Q: The target is a cupin domain-containing protein from Streptomyces chartreusis: MCQTVFQPGTGLPLHSHNVEESVLILEGEATAEIAGEFFDLETGQATWVPAGVPHRLFNRGQGVMRIHWVYGGRDVTRTITATGETFEHLSTHDRGGAPTT

The starting binder is a nanobody, numbered sequentially along its chain: QVQLVESGGGLVQAGGSLRLSCAASGRTLSILAMGWFRQAPGKEREFVAAINWVTGTTYYADSVKGRFTISRDNAKNTVYLQMNSLKPEDTAVYYCAADSLGDEKIYSTDPEYWGQGTQVTVSS

A model of the two together, with the target as the first chain:
């Protein structure tokens, strides 16, 4: 299980995984884009995203956004929606907001 | 899904001023950065200025520092480029750009969204 910190005005590109993902907001505010819809999240709220569903989290707040994320399986991939390119999670190609572990 | 519309280009004498505007519409909640690029005839498109949509942090090319100012109006989803002390070498098509990634190196990557461009001509 991993945590990631996003500074104000930063976030991930739109992407999907080969497994489901849960994300808990540990600190600050988040905006989620999930299947084309926007959701505002506060500390203590969470998302759940099915495998294959395009999504991203980004920080439109003025403080840091800290998240805790969990995948529903092993051998996780990330597919960038705009390009269709697929990478193994934590590969060198997957560094735009990669988790700190 | 984001549309960008520039305005404010035209002909101006050297030493003069112009203000460009760029209005964003559509899925604008996804935007974390906006900026301006320019392209003169026969040259590559070059970075001019950018602003982080959330923090208001600004970035400028060395060639325009002290003469150009980028700003934004949150209520109107609009960015402005105030161009003062214009020189003939500022003559170009100016393009508005927007991106969903707000990292501070936005001027070193290709933005996701582009406007149609507006001509700025500076006569001597």
């Amino acid at each position: 299980m991993c945590q990631t910190v996003f500074q104000p005005g930063t976030g991930l590109p739109l992407h999907s995984h080969n497994v489901e993902e849960s994300v808990l907001i540990l600190e600050g505010e988040a905006t989620a884009e999930i299947a084309g819809e926007f959701f505002d999240l506060e500390t203590g709220q969470a998302t759940w995203v099915p495998a294959g569903v395009p999504h991203r989290l980004f920080n439109r707040g003025q403080g840091v956004m800290r998240i805790h994320w969990v995948y529903g399986g092993r051998d996780v991939t990330r597919t960038i929606t705009a390009t269709g390119e697929t990478f193994e999670h934590l590969s060198t190609h997957d560094r735009g907001g990669a988790p700190t572990t | 899904q984001v549309q960008l519309v520039e305005s404010g280009g035209g002909l101006v004498q050297a030493g003069g001023s112009l203000r460009l505007s760029c209005a964003a519409s559509g899925r604008t909640l996804s935007i974390l950065a906006m900026g301006w690029f320019r392209q003169a005839p026969g040259k590559e498109r070059e970075f001019v200025a950018a602003i982080n949509w959330v923090t208001g942090t600004t970035y400028y090319a060395d060639s325009v520092k002290g003469r150009f100012t980028i700003s934004r109006d949150n209520a109107k989803n609009t960015v402005y480029l105030q161009m003062n002390s214009l020189k003939p070498e500022d003559t170009a098509v100016y393009y508005c750009a927007a991106d969903s990634l707000g990292d501070e190196k936005i001027y070193s990557t290709d933005p996701e969204y582009w406007g149609q461009g507006t001509q700025v001509t500076v006569s001597s």

A: All the structures and binding outcomes here come from prediction rather than measurement.

Q: With the starting nanobody as the template, what does Leu29Ser/Leu101Gly do?

A: Binder Leu29, in CDR1, rests on target Phe38, while Leu101, in CDR3, lies against target Leu12 and Pro13. The design ranks far lower, and no reliable binding pose emerges. Both edits remove hydrophobic surface that probably helps seat the loops, though their effects cannot be separated.

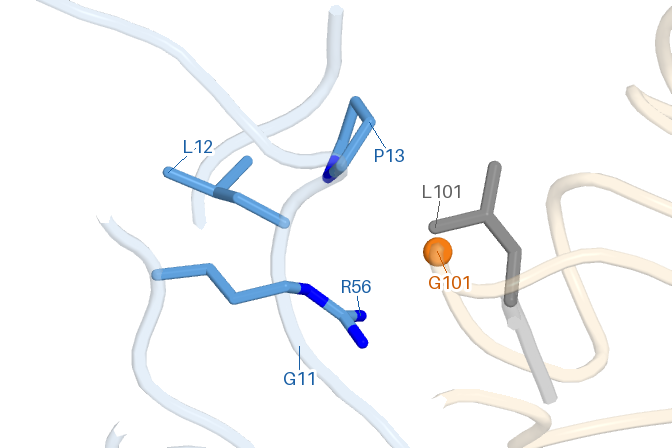
Leu101Gly is shown near target Leu12 and Pro13, with the old side chain gray, the new residue orange and target residues blue. These views use one predicted model apiece and draw its polar contacts as dashes; the text goes by what most predictions agree on, which may be fewer bonds.

Q: What about Leu29Met/Val54Ser?

A: Leu29 touches target Phe38. Val54, in CDR2, sits against target Pro8, Gly9 and Arg60, and its backbone hydrogen-bonds to target Gln62. The pair is expected to reduce affinity sharply, and the binder's placement becomes uncertain. Serine may be too small and polar for valine's niche, and flexible methionine may settle less readily than leucine.

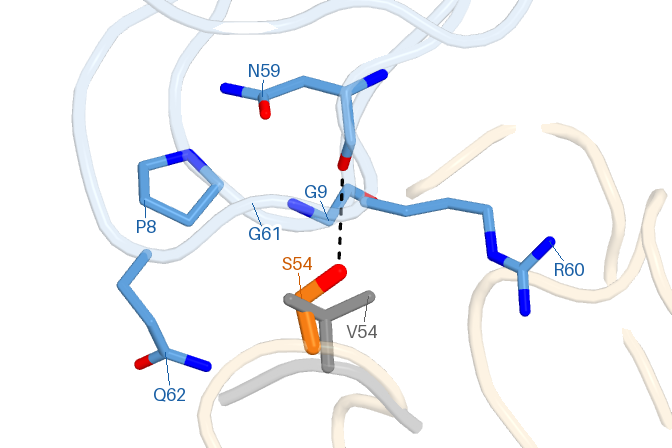
Val54Ser is shown with target Pro8, Gly9, Arg60 and Gln62.

Q: How does Ser30Asp/Leu101Phe compare?

A: Ser30, in CDR1, touches target Phe38 and makes a backbone hydrogen bond to target Arg56; Leu101 covers target Leu12 and Pro13. By the score this design is far inferior, with no dependable pose. Aspartate might be repelled by nearby target Glu33, or the rigid phenyl ring might not fit.

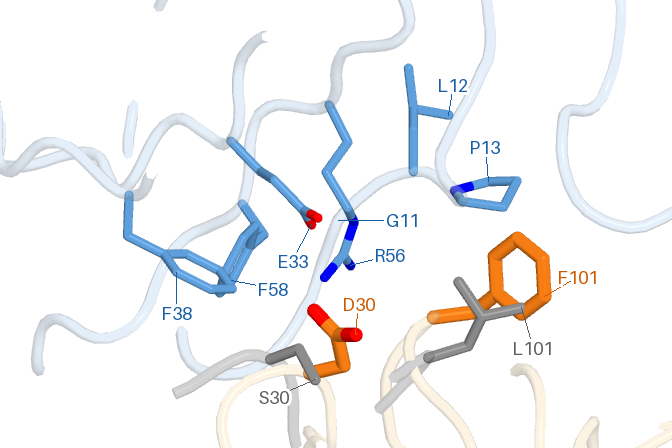
Leu101Phe and Ser30Asp appear beside target Leu12, Pro13, Glu33, Phe38 and Arg56.

Q: And Leu29Gly/Thr55Phe?

A: Leu29 leans on target Phe38, and Thr55, in CDR2, on target Pro8. It ranks much worse than the template, and the complex is poorly defined. Glycine leaves no side chain to meet the target's aromatic ring, while phenylalanine may crowd the CDR2 contact.

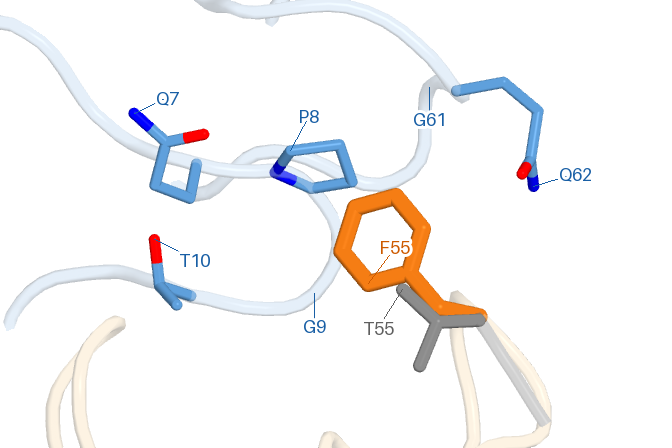
Thr55Phe is laid onto the template's pose near target Pro8, Gly9 and Gln62.

Q: What happens with Ser30Arg/Leu32Ser/Gly102Thr?

A: Ser30 meets target Phe38 and Arg56. Leu32, in CDR1, nestles against target Gly9, Thr10 and Phe58, and Gly102, in CDR3, only grazes target Gly9 and Thr10. The design ranks far lower and lacks a trustworthy pose. Losing leucine's hydrophobic bulk is one plausible cause; bringing a positive charge near target Arg56 is another.

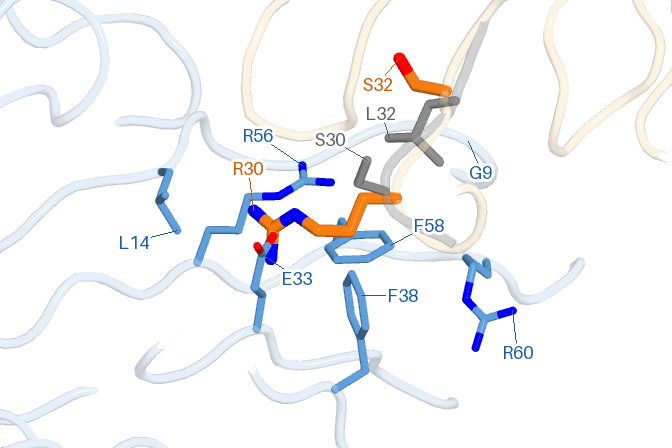
Ser30Arg and Leu32Ser are overlaid on the template's pose beside target Gly9, Phe38, Arg56 and Phe58.

Q: How does Leu32Tyr/Asn52Ile/Val54Pro fare?

A: Leu32 and Val54 both contact target Gly9, and Asn52, in CDR2, hydrogen-bonds to that glycine's backbone. These edits are expected to reduce affinity greatly. No clear pose is available to explain why, but isoleucine cannot make asparagine's side-chain hydrogen bond, tyrosine needs more room, and proline constrains the loop.

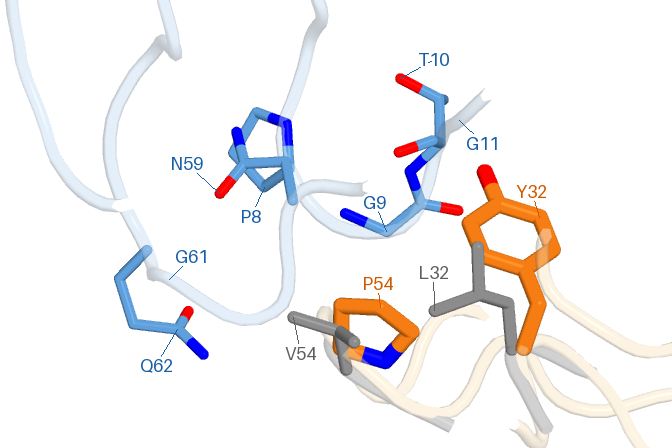
Leu32Tyr and Val54Pro are placed on the template's pose near target Pro8, Gly9 and Thr10.

Q: What if the edits are Leu29Met/Thr55Phe?

A: The original residues touch target Phe38 and Pro8, respectively. This combination is far inferior by the score, with an unsettled binding mode. Both replacements are hydrophobic, which suggests that shape matters as well as greasiness at one or both sites.

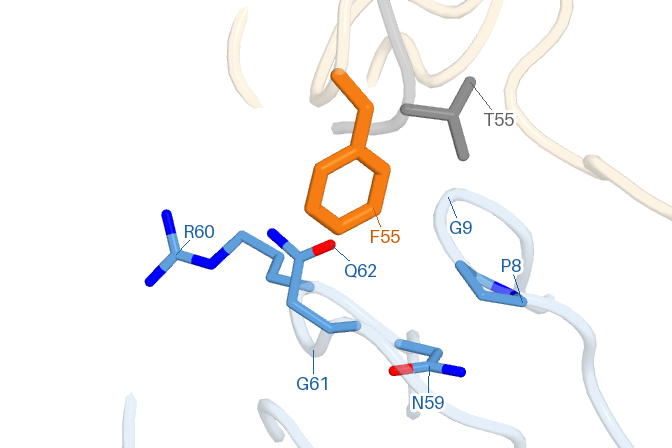
Thr55Phe is drawn with target Pro8, Gly9 and Gln62.

Q: What does Arg27Trp/Ser30Asp do?

A: Arg27, in CDR1, forms a salt bridge with target Glu33, hydrogen-bonds to the backbone of target Gly36, and lies along that glycine and target Phe38. Ser30 contacts target Phe38 and Arg56. The design ranks much lower and cannot be placed reliably. Removing a positive charge and adding a negative one probably suits the area around target Glu33 poorly.

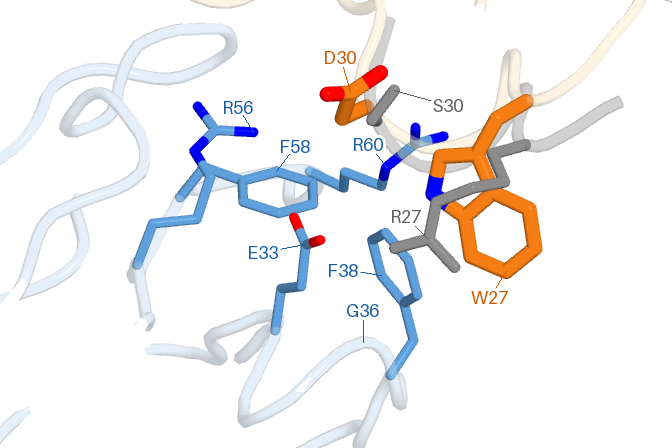
Ser30Asp and Arg27Trp appear with target Glu33, Gly36, Phe38 and Arg56.

Q: And Leu29Asp/Val54Leu/Ser100Glu?

A: Leu29 covers target Phe38, Val54 meets target Pro8, Gly9 and Arg60, and Ser100, in CDR3, hydrogen-bonds through its backbone to target Arg56. The trio ranks far worse, without a convincing pose. Despite the target's nearby arginines, a carboxylate is likely a poor partner for its Phe38 ring, and leucine may overfill valine's space.

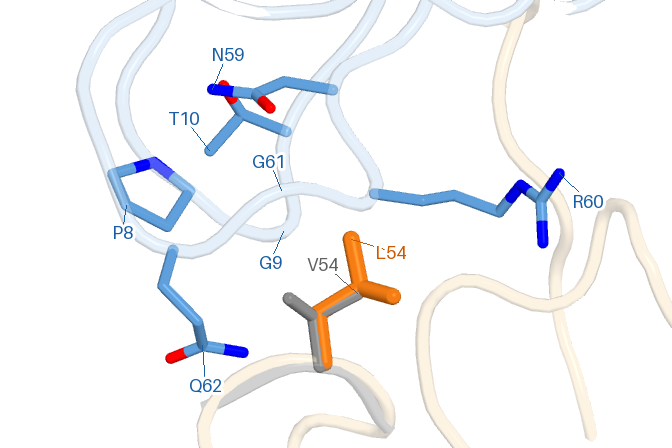
Val54Leu is laid onto the template's pose beside target Pro8, Gly9 and Arg60.

Q: How about Val54Asn/Gly102Asn?

A: Val54 fits against target Pro8, Gly9 and Arg60, whereas Gly102 just brushes target Gly9 and Thr10. The change is expected to reduce affinity substantially, and the modelled arrangement is unreliable. A polar amide may be costly to bury at binder position 54, and position 102 may have little room for a side chain.

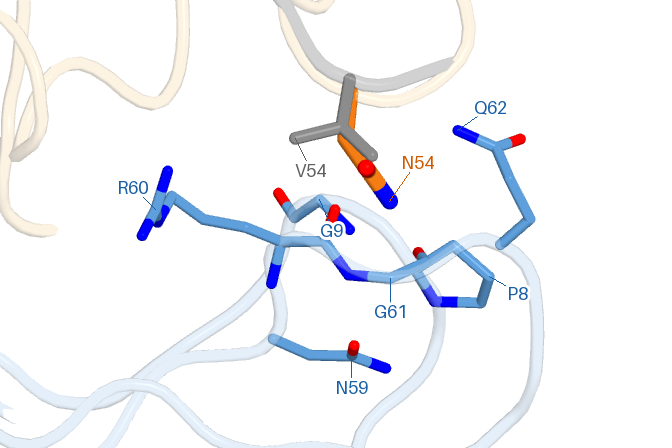
Val54Asn is overlaid on the template's pose near target Pro8, Arg60 and Gln62.

Q: What comes of Leu32Tyr/Val54Gln?

A: Leu32 lies on target Gly9, Thr10 and Phe58, with Val54 alongside on target Pro8, Gly9 and Arg60. By the score the result is far inferior, and its pose is doubtful. Both new side chains are larger, so they may keep the binder from approaching the target backbone closely.

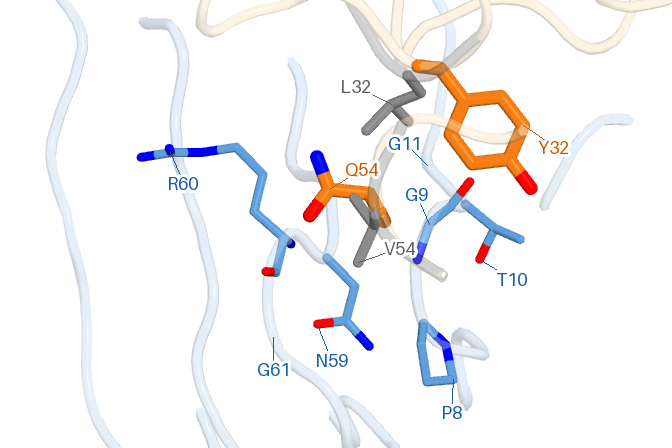
Leu32Tyr and Val54Gln are set on the template's pose by target Pro8, Gly9, Thr10 and Arg60.

Q: What about Ser30Gly/Leu101Met?

A: Ser30 touches target Phe38 and bonds to target Arg56, while Leu101 rests on target Leu12 and Pro13. This design ranks higher and becomes the template. Gly30 gives up target Phe38 but keeps the backbone hydrogen bond. Met101 loses target Leu12, retains Pro13 and gains a backbone-to-backbone hydrogen bond with target Gly11. Binder Leu29 now also reaches target Arg60. The more flexible residues may let the loops settle better, though neither edit can be credited alone.

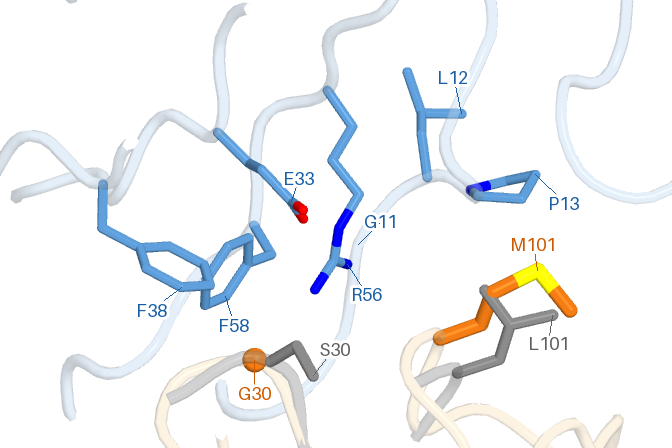
Leu101Met and Ser30Gly are shown with target Gly11, Pro13, Phe38 and Arg56.

Q: How does Leu32Tyr/Ser100Val do on that template?

A: Leu32 contacts target Gly9, Thr10 and Phe58, and the Ser100 backbone bonds to target Arg56. It ranks far lower, with no well-defined complex. Tyr32 has now fared poorly with different partner edits, hinting at a tight site, although branched valine could also disturb CDR3.

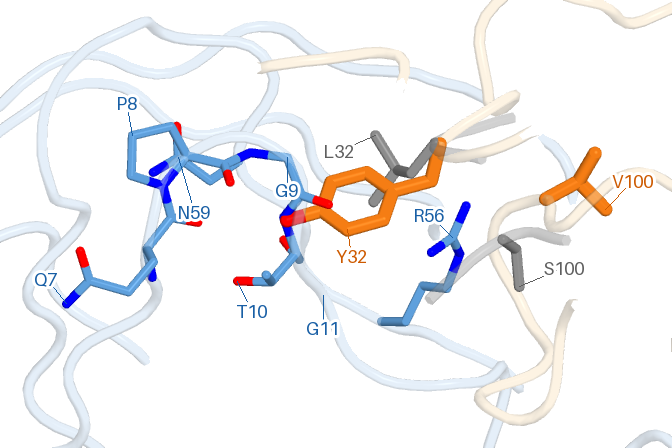
Leu32Tyr and Ser100Val are laid onto the template's pose near target Gly9, Thr10 and Arg56.

Q: And Trp53Leu/Pro111Ala?

A: Neither Trp53, in CDR2, nor Pro111, in CDR3, touches the target consistently. The pair is expected to enhance affinity, and both edits join the template. Leu53 and Ala111 make no lasting contact either, so the contacts do not explain the gain. An effect on loop shape is possible.

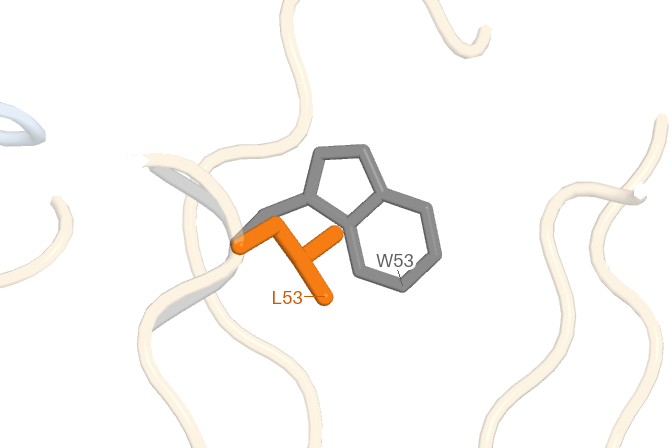
Trp53Leu is shown with no target residue close enough to draw.

Q: What happens with Leu29Phe/Met101Pro/Tyr107Met?

A: Leu29 touches target Phe38 and Arg60, Met101 engages target Gly11 and Pro13, and Tyr107, in CDR3, has no regular target partner. The design ranks much worse, and its placement is uncertain. Proline lacks a backbone amide hydrogen and restricts the chain, which could break the pairing with target Gly11. Phenylalanine may also be too bulky.

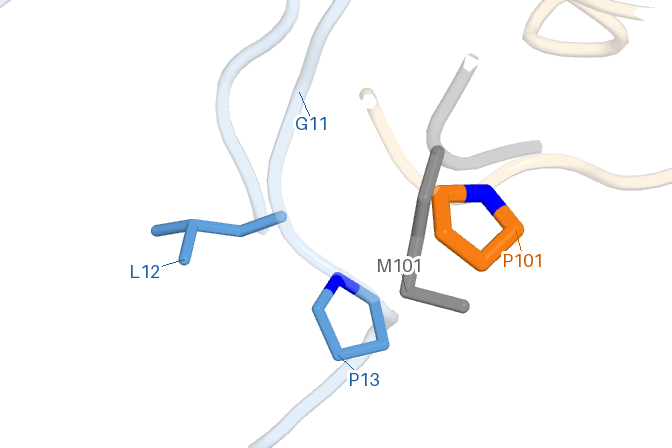
Met101Pro is overlaid on the template's pose beside target Gly11, Leu12 and Pro13.

Q: How does Leu29Ser/Gly30Ser compare?

A: Leu29 spans target Phe38 and Arg60, and the Gly30 backbone bonds to target Arg56. This design is far inferior by the score. Both serines touch target Phe38 and the hydrogen bond survives, but Ser29 no longer contacts target Arg60. The smaller hydrophobic footprint probably hurts, and undoing the glycine edit may add to the cost.

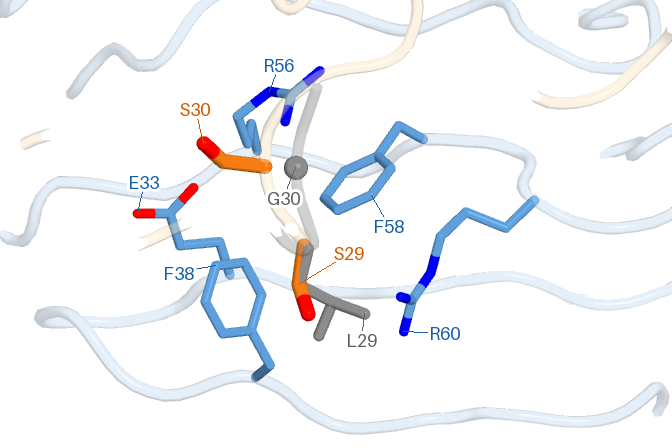
Gly30Ser and Leu29Ser appear near target Phe38, Arg56 and Arg60.

Q: What does Leu29Ile/Tyr107Arg/Asp110Tyr do?

A: Leu29 rests against target Phe38 and Arg60, while Tyr107 and Asp110, both in CDR3, lack persistent target contacts. Superior by the score, this design becomes the template. Ile29 keeps the same partners, and Arg107 and Tyr110 gain no steady ones. Isoleucine may fit more snugly, or the CDR3 edits may act indirectly; the contacts leave the cause open.

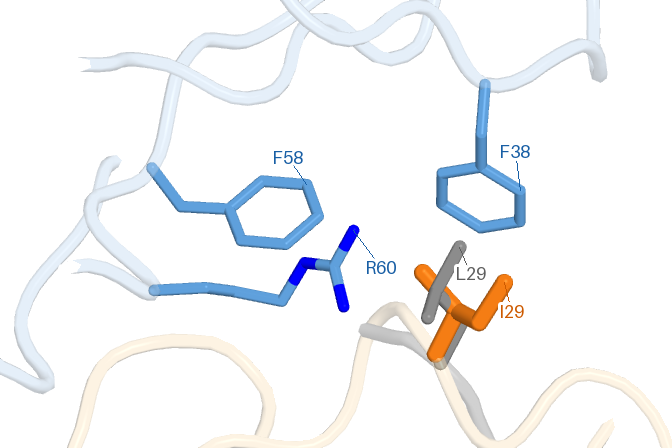
Leu29Ile is drawn with target Phe38, Phe58 and Arg60.

Q: What about Arg27Pro/Thr55Ile?

A: Arg27 pairs with target Glu33 and contacts target Gly36 and Phe38, and Thr55 touches target Pro8. The design ranks lower, so the template stands. Pro27 has no stable contact with the target, whereas Ile55 still meets target Pro8. Losing arginine's salt bridge, hydrogen bond and packing is the likelier cause.

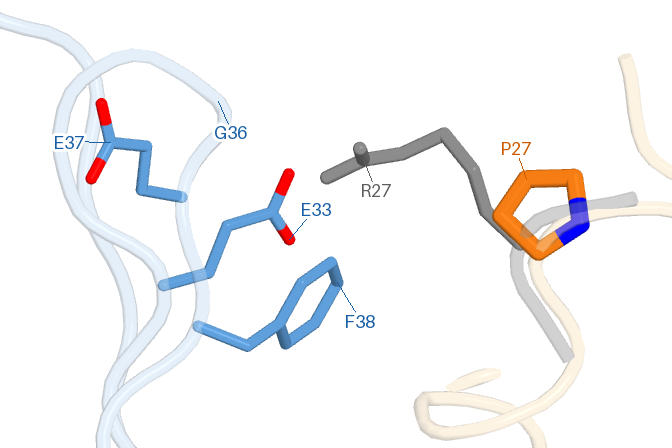
Arg27Pro is shown beside target Glu33, Gly36 and Phe38.

Q: And Ile29Ser/Ser100Arg?

A: Ile29 lies against target Phe38 and Arg60, and the Ser100 backbone bonds to target Arg56. These edits are expected to reduce affinity sharply. Ser29 still touches target Phe38 but trades packing against target Arg60 for a backbone hydrogen bond. Arg100 keeps its backbone bond and gains a salt bridge to target Glu33, while pressing against the like-charged target Arg56. Meanwhile binder Arg27 loses its own bridge to that glutamate, and Met101 loses its bond to target Gly11. The new arginine seems to displace an existing interaction while adding repulsion, though Ser29 may share the blame.

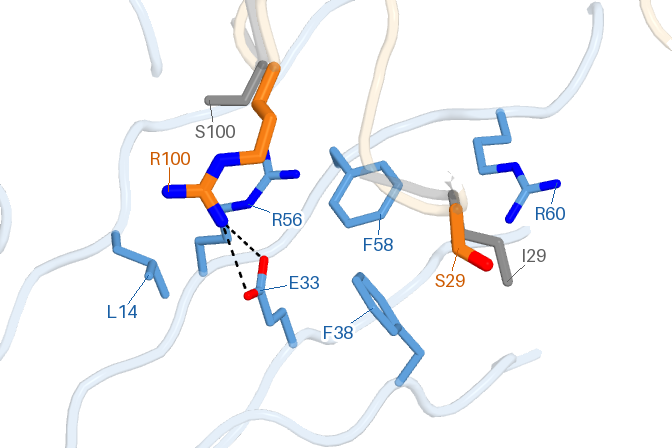
Ser100Arg and Ile29Ser appear with target Glu33, Phe38, Arg56 and Arg60.

Q: Which design is best overall?

A: The template carrying Leu29Ile/Ser30Gly/Trp53Leu/Leu101Met/Tyr107Arg/Asp110Tyr/Pro111Ala is best. It ranks far higher than the start, and its interface is predicted with confidence. Its sequence is: QVQLVESGGGLVQAGGSLRLSCAASGRTIGILAMGWFRQAPGKEREFVAAINLVTGTTYYADSVKGRFTISRDNAKNTVYLQMNSLKPEDTAVYYCAADSMGDEKIRSTYAEYWGQGTQVTVSS

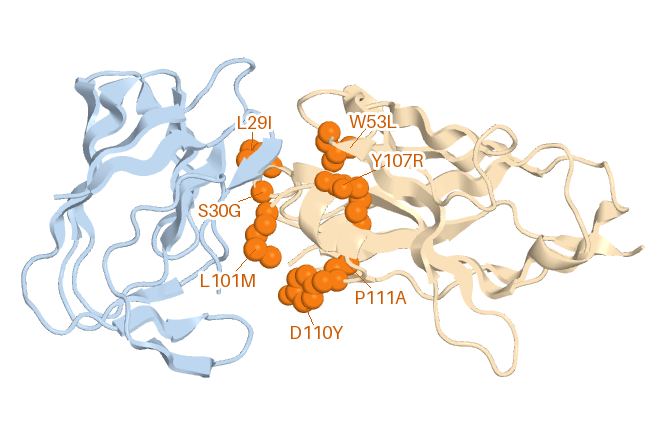
The whole final complex shows the target in pale blue, the binder in pale orange and side chains that differ from the start as orange spheres.

Q: What does this target want from a binder?

A: In CDR1, the predictions favor Arg27 to pair with target Glu33, and a branched aliphatic residue, isoleucine or leucine, at position 29 against target Phe38 and Arg60. They favor a tiny residue such as glycine at position 30, whose backbone meets target Arg56, and Leu32 against target Gly9, Thr10 and Phe58.

In CDR2, they favor Asn52 for its hydrogen bond to target Gly9, with compact Val54 and Thr55 beside target Pro8. In CDR3, they favor small, neutral Ser100 and flexible, hydrophobic Met101, whose backbones bond to target Arg56 and Gly11, respectively. Binder Leu53, Arg107, Tyr110 and Ala111 accompany higher rankings without an evident contact role.

The predictions disfavor designs with small, polar, aromatic or methionine replacements at binder position 29, charges at 30 or 100, tyrosine or serine at 32, any of the tried replacements for Val54, and glycine, phenylalanine or proline at 101. Because the edits always come in combination, each preference is an inference. Overall, the predictions favor modest hydrophobic side chains, intact backbone hydrogen bonds and an undisturbed salt bridge from binder Arg27 to target Glu33.